User: The target is SpoIIAA-like from Thalassobaculum, possibly a single domain of it: MSPEGTAHPASVATGEVPGGRISWEVDYRRLVLIIRLCGGVTDDDLSNGVPEIWHRHPEVLDCATLVDARELTGEGKYGWRGLRDVSSAWKRFAMGRDAGTRVAIVLRDTLLTKLARAVSFDYPGSVFRIFFSVEDAEDWLGMR

The starting design is a 70-residue minibinder: MSGPSREVIEEVLRVLEELDASDPKGLDEDEVEELIERMTPEGYSYLKSIVYRAPPDSTIADLIAIVRAQ

Folding the sequences together gives this model.
């Protein structure tokens, strides 16, 4: 007795980047890639691991992206530059199909993250916004 | 093309020190935005670069240390 495969593989794909600090989910019904950053995410996790998701699942070109970074720490010594590097890699991968693609980043509400939002980071290839709740990010992405 | 001027460093330190002094109460987002809006373009650009390079769990005190160390 196996479950009907259409609900599982047709609705969601999931996985982890090696090292276990980044998990991901593609929700095909809502057309969203959800990436969860946990703990001491490193340069290699982001720069080498995240693009592998896209290469394995090129259908994410049609998806918005929700990055849940509320559990991210500085132990991996990676900063906002790392997210910009991933965004640049996305631009090369997408080859222009990504105009207006939205990326919502959900962070803990701290003085630093308020400051980061206030300085209006410019990211290549995508429309990026910082949020302090998943609900607000999902509303902006049109997931709800 | 080298680092920021002494004036820019001093401006950014003043802003960061005001933010740091607001703890533990902190400033709300509108208050942070108003503080940033008063900055010179050069100060704003340098502050942005410091925030851009900082680990995401950095404190304001950490940023002050970075600016003072260059």
């Amino acid at each position: 007795m196996s479950p009907e495969g259409t609900a599982h593989p047709a609705s969601v794909a999931t996985g982890e980047v090696p090292g276990g600090r980044i998990s991901w989910e593609v929700d095909y019904r809502r057309l969203v890639l959800i990436i969860r950053l946990c703990g001491g995410v490193t340069d290699d996790d982001l720069s080498n691991g995240v693009p592998e998701i896209w290469h394995r699942h090129p259908e994410v070109l049609d998806c918005a992206t929700l990055v849940d970074a509320r559990e991210l720490t500085g132990e991996g010594k990676y900063g906002w530059r790392g997210l910009r590097d991933v965004s640049s890699a996305w631009k090369r991968f997408a080859m222009g199909r990504d105009a207006g693609t939205r990326v919502a980043i959900v962070l803990r509400d701290t003085l630093l993250t308020k400051l980061a939002r206030a300085v209006s980071f410019d990211y290549p290839g995508s429309v990026f916004r910082i949020f302090f709740s998943v609900e607000d990010a999902e509303d902006w992405l049109g997931m709800r | 093309m080298s680092g920021p001027s002494r004036e820019v460093i001093e401006e950014v330190l003043r802003v960061l020190e005001e933010l740091d002094a607001s703890d533990p109460k902190g400033l709300d987002e509108d208050e942070v935005e108003e503080l940033i809006e008063r900055m010179t373009p050069e100060g704003y650009s340098y502050l942005k670069s410091i925030v851009y390079r900082a680990p995401p769990d950095s404190t304001i005190a950490d940023l002050i240390a970075i600016v003072r160390a260059q």

Reply: Every structure and every effect on binding discussed here is computed rather than measured.

User: What does L19G do in the first trial?

Reply: It is predicted to weaken binding, so the starting design remains the incumbent. Leu19, in the binder's first helix, rests against target Leu115; with glycine, no reliable complex emerges. Losing the side chain probably removes hydrophobic contact and loosens the helix.

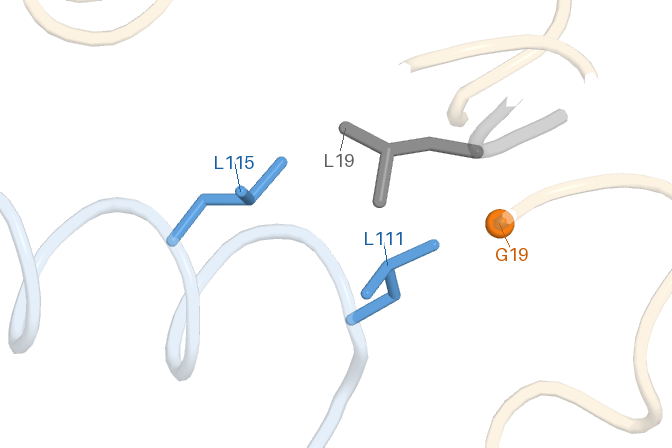
L19G near target Leu111 and Leu115, with the old side chain in gray, the new in orange and target residues in blue. Each close-up shows one of several predicted models, with close polar atoms joined by dashes; the discussion ignores those that don't recur across predictions.

User: What about L27E?

Reply: It scores far below the incumbent. Leu27, in a binder loop, only grazes target Leu111 and Lys114, yet the variant has no dependable placement. Leucine may support the binder's own packing in a way that charged glutamate cannot.

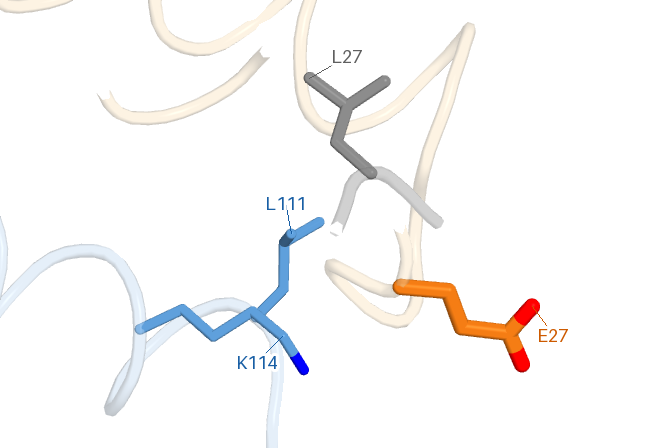
L27E laid onto the earlier pose, beside target Leu111 and Lys114.

User: How does I36W fare?

Reply: It is computed to be strongly unfavorable. Ile36, in the binder's second helix, lies against target Leu115, and tryptophan leaves the pose uncertain. Its large ring is probably too bulky for this space.

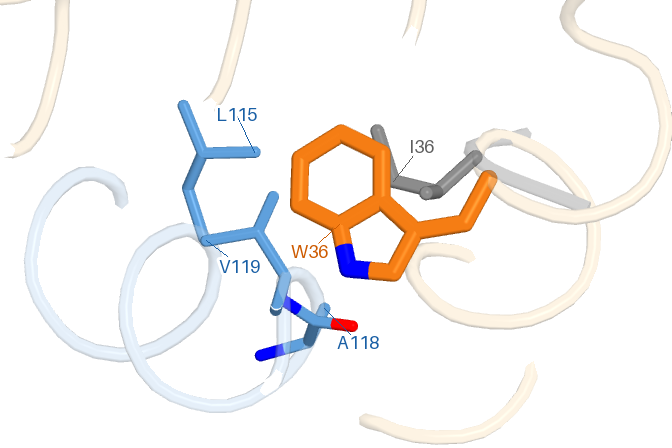
I36W superimposed on the earlier pose, with target Leu115, Ala118 and Val119.

User: And D57E?

Reply: It scores about level with the incumbent, which stays. Asp57, in a binder loop, touches target Thr73 and hydrogen-bonds to the Gly74 backbone. The longer glutamate does both and also reaches target Leu72. Elsewhere, a little packing appears while binder Val51 loses its backbone hydrogen bond to target Trp80, so the changes may cancel.

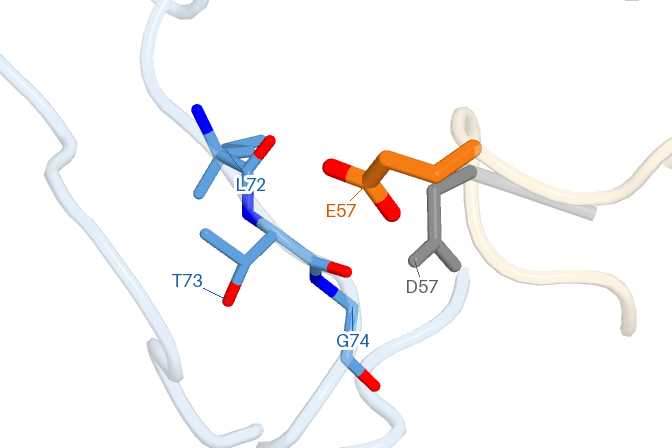
D57E with target Leu72, Thr73 and Gly74.

User: What happens with D23E?

Reply: This replacement is far inferior by the score. The binder's loop residue Asp23 just brushes target Leu111, and glutamate yields no trustworthy pose. That faint contact does not explain so large a loss.

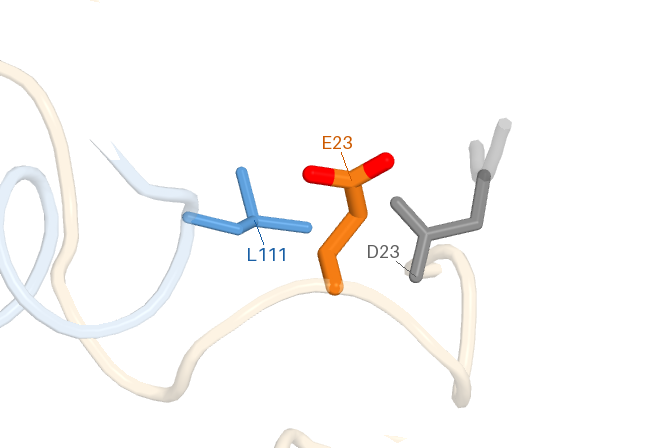
D23E overlaid on the earlier pose, near target Leu111.

User: What does P56F do?

Reply: It is predicted to strengthen binding and becomes the incumbent. Pro56, in a binder loop, meets target Leu72 and Tyr78. Phenylalanine keeps these and extends to Gly79, Trp80, Leu83, Ile105 and Leu107, apparently filling a hydrophobic pocket. Unlike proline, it has a backbone NH, and a backbone hydrogen bond to target Tyr78 appears.

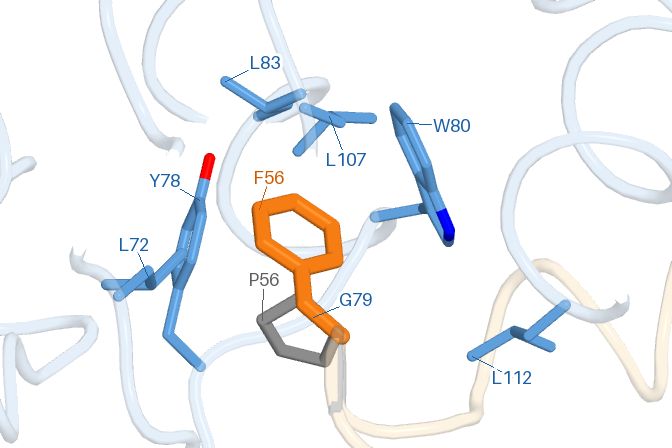
P56F among target Leu72, Tyr78, Trp80, Leu83 and Leu107.

User: How about E29L?

Reply: It scores above the P56F design and is carried forward. Glu29, in the binder's second helix, forms a salt bridge with target Arg117. Leucine gives that up but lies against both Arg117 and Lys114, while binder Glu33 gains contact with target Ala118. The carbon stems of lysine and arginine can serve as hydrophobic surface, which here may be worth more than an exposed charge pair.

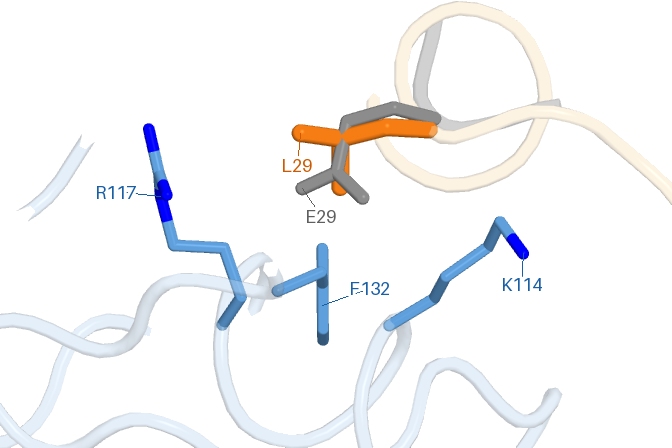
E29L with target Lys114 and Arg117.

User: And P55L?

Reply: It is superior by the score and joins the incumbent. The binder's loop residue Pro55 skims target Tyr78, Gly79 and Leu112, whereas leucine settles against Lys77. A backbone hydrogen bond to target Trp80 now comes from binder Ala54 instead of Val51, suggesting a helpful loop adjustment. The gain comes despite binder Arg53 ending up near target Arg81, a like charge.

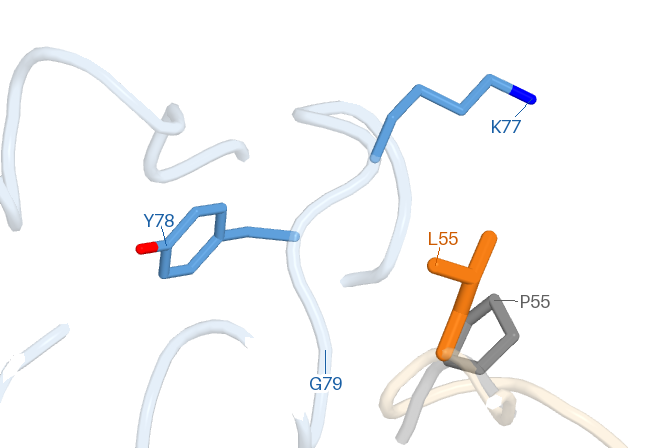
P55L beside target Lys77, Tyr78 and Gly79.

User: What is the result of L47R?

Reply: It is predicted to weaken binding sharply. Leu47, in the binder's third helix, covers target Leu115 and Val119; with arginine, no convincing complex forms. Burying a long, charged side chain against this hydrophobic patch is probably costly.

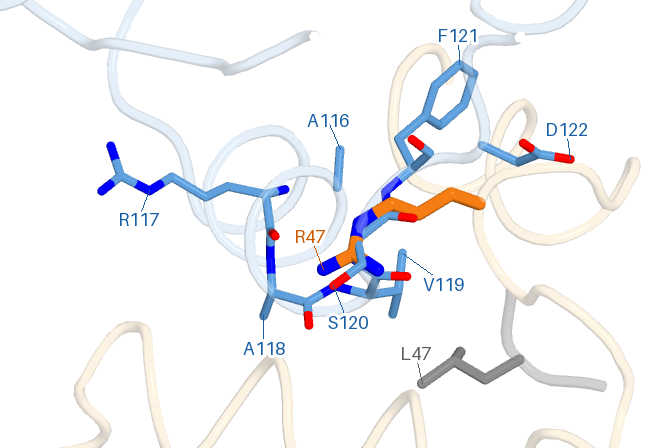
L47R laid onto the earlier pose, near target Ala118, Val119 and Phe121.

User: What about E33M?

Reply: It scores well below the incumbent. Glu33, in the binder's second helix, touches target Ala118, and methionine leaves the placement unreliable. That contact alone does not reveal why.

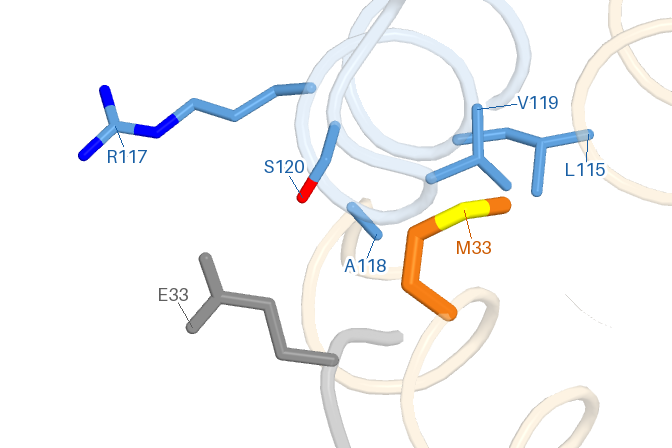
E33M superimposed on the earlier pose, with target Arg117, Ala118 and Val119.

User: How does V51S do?

Reply: It is computed to be highly unfavorable. Val51, in the binder's third helix, nestles among target Leu115, Ala116 and Phe121; serine retains only Ala116. Binder Tyr52 also loses contacts, and a new salt bridge from binder Asp57 to target Arg108 does not compensate. Serine seems too small and polar for this site.

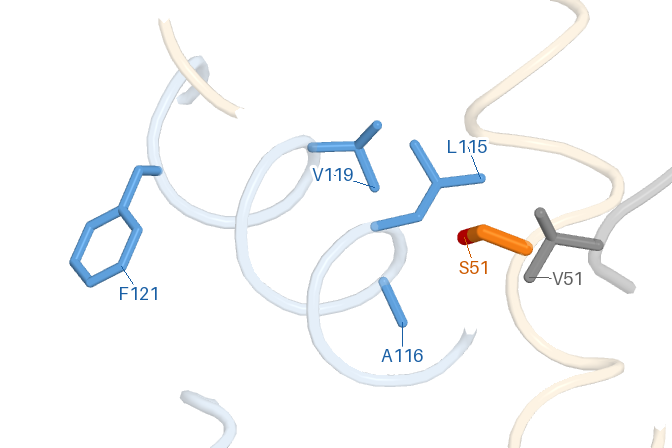
V51S among target Leu115, Ala116, Val119 and Phe121.

User: And L27V?

Reply: It is much inferior by the score. Valine sits more firmly on target Leu111 than leucine does, but binder Lys48 and Tyr52 lose hydrogen bonds to the backbone of target Ser120 and Arg81. Together with L27E, this suggests that leucine's particular shape helps position the binder.

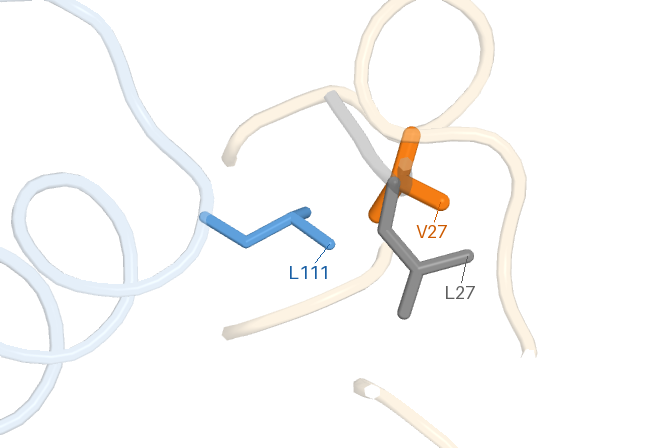
L27V beside target Leu111.

User: What does D57S do?

Reply: It is predicted to weaken binding greatly. Binder Asp57 now rests on target Gly74, which serine hardly reaches. Some packing is gained elsewhere, but binder Ile36 loses target Ala118, binder Val51 loses target Phe121, and binder Tyr52 loses its backbone bond to target Arg81. Since glutamate is tolerated in an earlier design, length or negative charge may matter here.

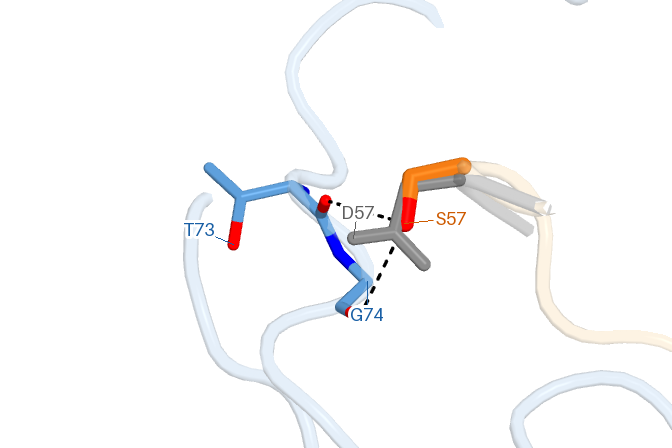
D57S with target Thr73 and Gly74.

User: How about E33I?

Reply: It falls far below the incumbent in score. Binder Glu33 touches target Ala118, while isoleucine, like methionine, gives no credible pose. Both replacements are hydrophobic and uncharged, so glutamate's polarity may matter, though the contacts do not show how.

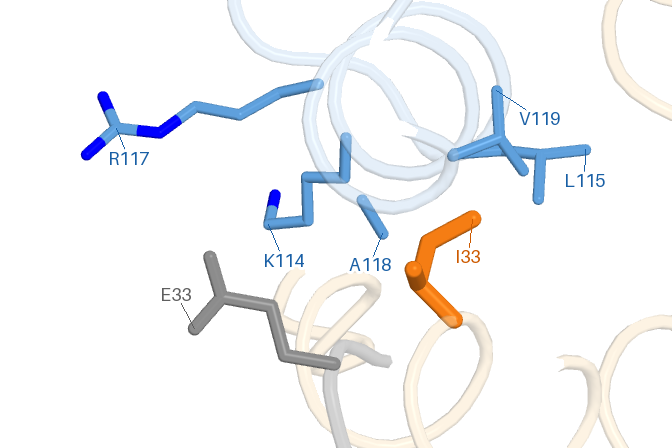
E33I overlaid on the earlier pose, near target Lys114, Arg117 and Ala118.

User: What happens with R53E?

Reply: It is computed to be favorable and becomes part of the incumbent. Arg53, in the binder's third helix, sits close to target Arg81, and glutamate turns that likely repulsion into a salt bridge. Binder Val51 also gains contact with target Val119, and binder Leu55 with target Tyr78.

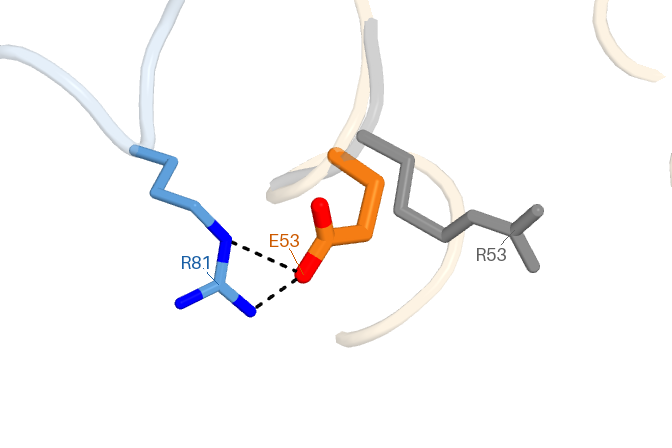
R53E with target Arg81.

User: And L63Y?

Reply: It scores far below the incumbent. Leu63, in the binder's fourth helix, lightly touches target Leu112 and Leu115. Tyrosine presses on both, but binder Ile36, Lys48 and Val51 lose their respective contacts with target Ala118, Ser120 and Phe121. The larger ring may push the binder out of register.

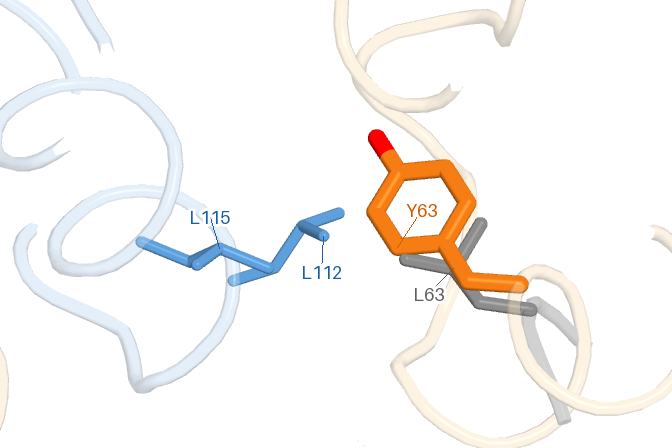
L63Y beside target Leu112 and Leu115.

User: Which design is best overall?

Reply: E29L+R53E+P55L+P56F is far superior to the start by the score, and its interface is predicted with confidence.

Its sequence is: MSGPSREVIEEVLRVLEELDASDPKGLDLDEVEELIERMTPEGYSYLKSIVYEALFDSTIADLIAIVRAQ

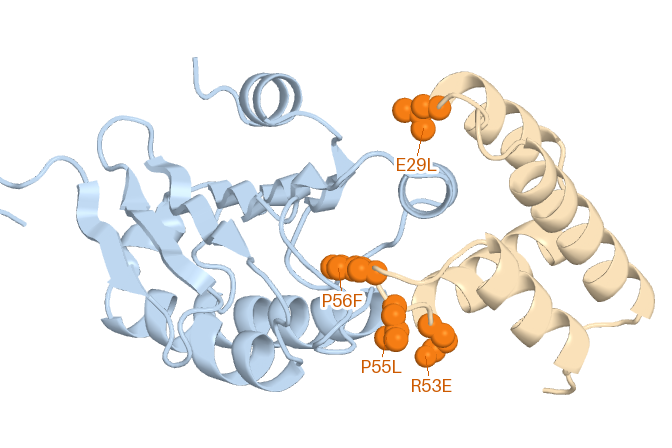
The whole final complex, with the target in pale blue, the binder in pale orange and side chains that differ from the start as orange spheres.

User: What does this target want from a binder?

Reply: The predictions favor closely fitted aliphatic side chains over the target's Leu115, Ala116, Ala118, Val119 and Phe121, supplied by binder Leu19, Ile36, Leu47 and Val51. Binder Tyr44, Lys48 and Tyr52 add packing and hydrogen bonds to the target backbone, though no trial varies them.

They also favor an aromatic ring at binder position 56, in the pocket around target Tyr78, Trp80 and Leu83, and leucines at binder positions 29 and 55, against target Lys114, Arg117 and Lys77. Binder position 53 does better with an acid facing target Arg81, and position 57 with its acid retained.

The changes to avoid are glycine at binder position 19, charge at 47, a small polar residue at 51, bulky rings at 36 or 63, and hydrophobic residues at 33. Binder Asp23 and Leu27 are best kept too: they hardly touch the target, yet even conservative replacements are predicted to weaken binding greatly.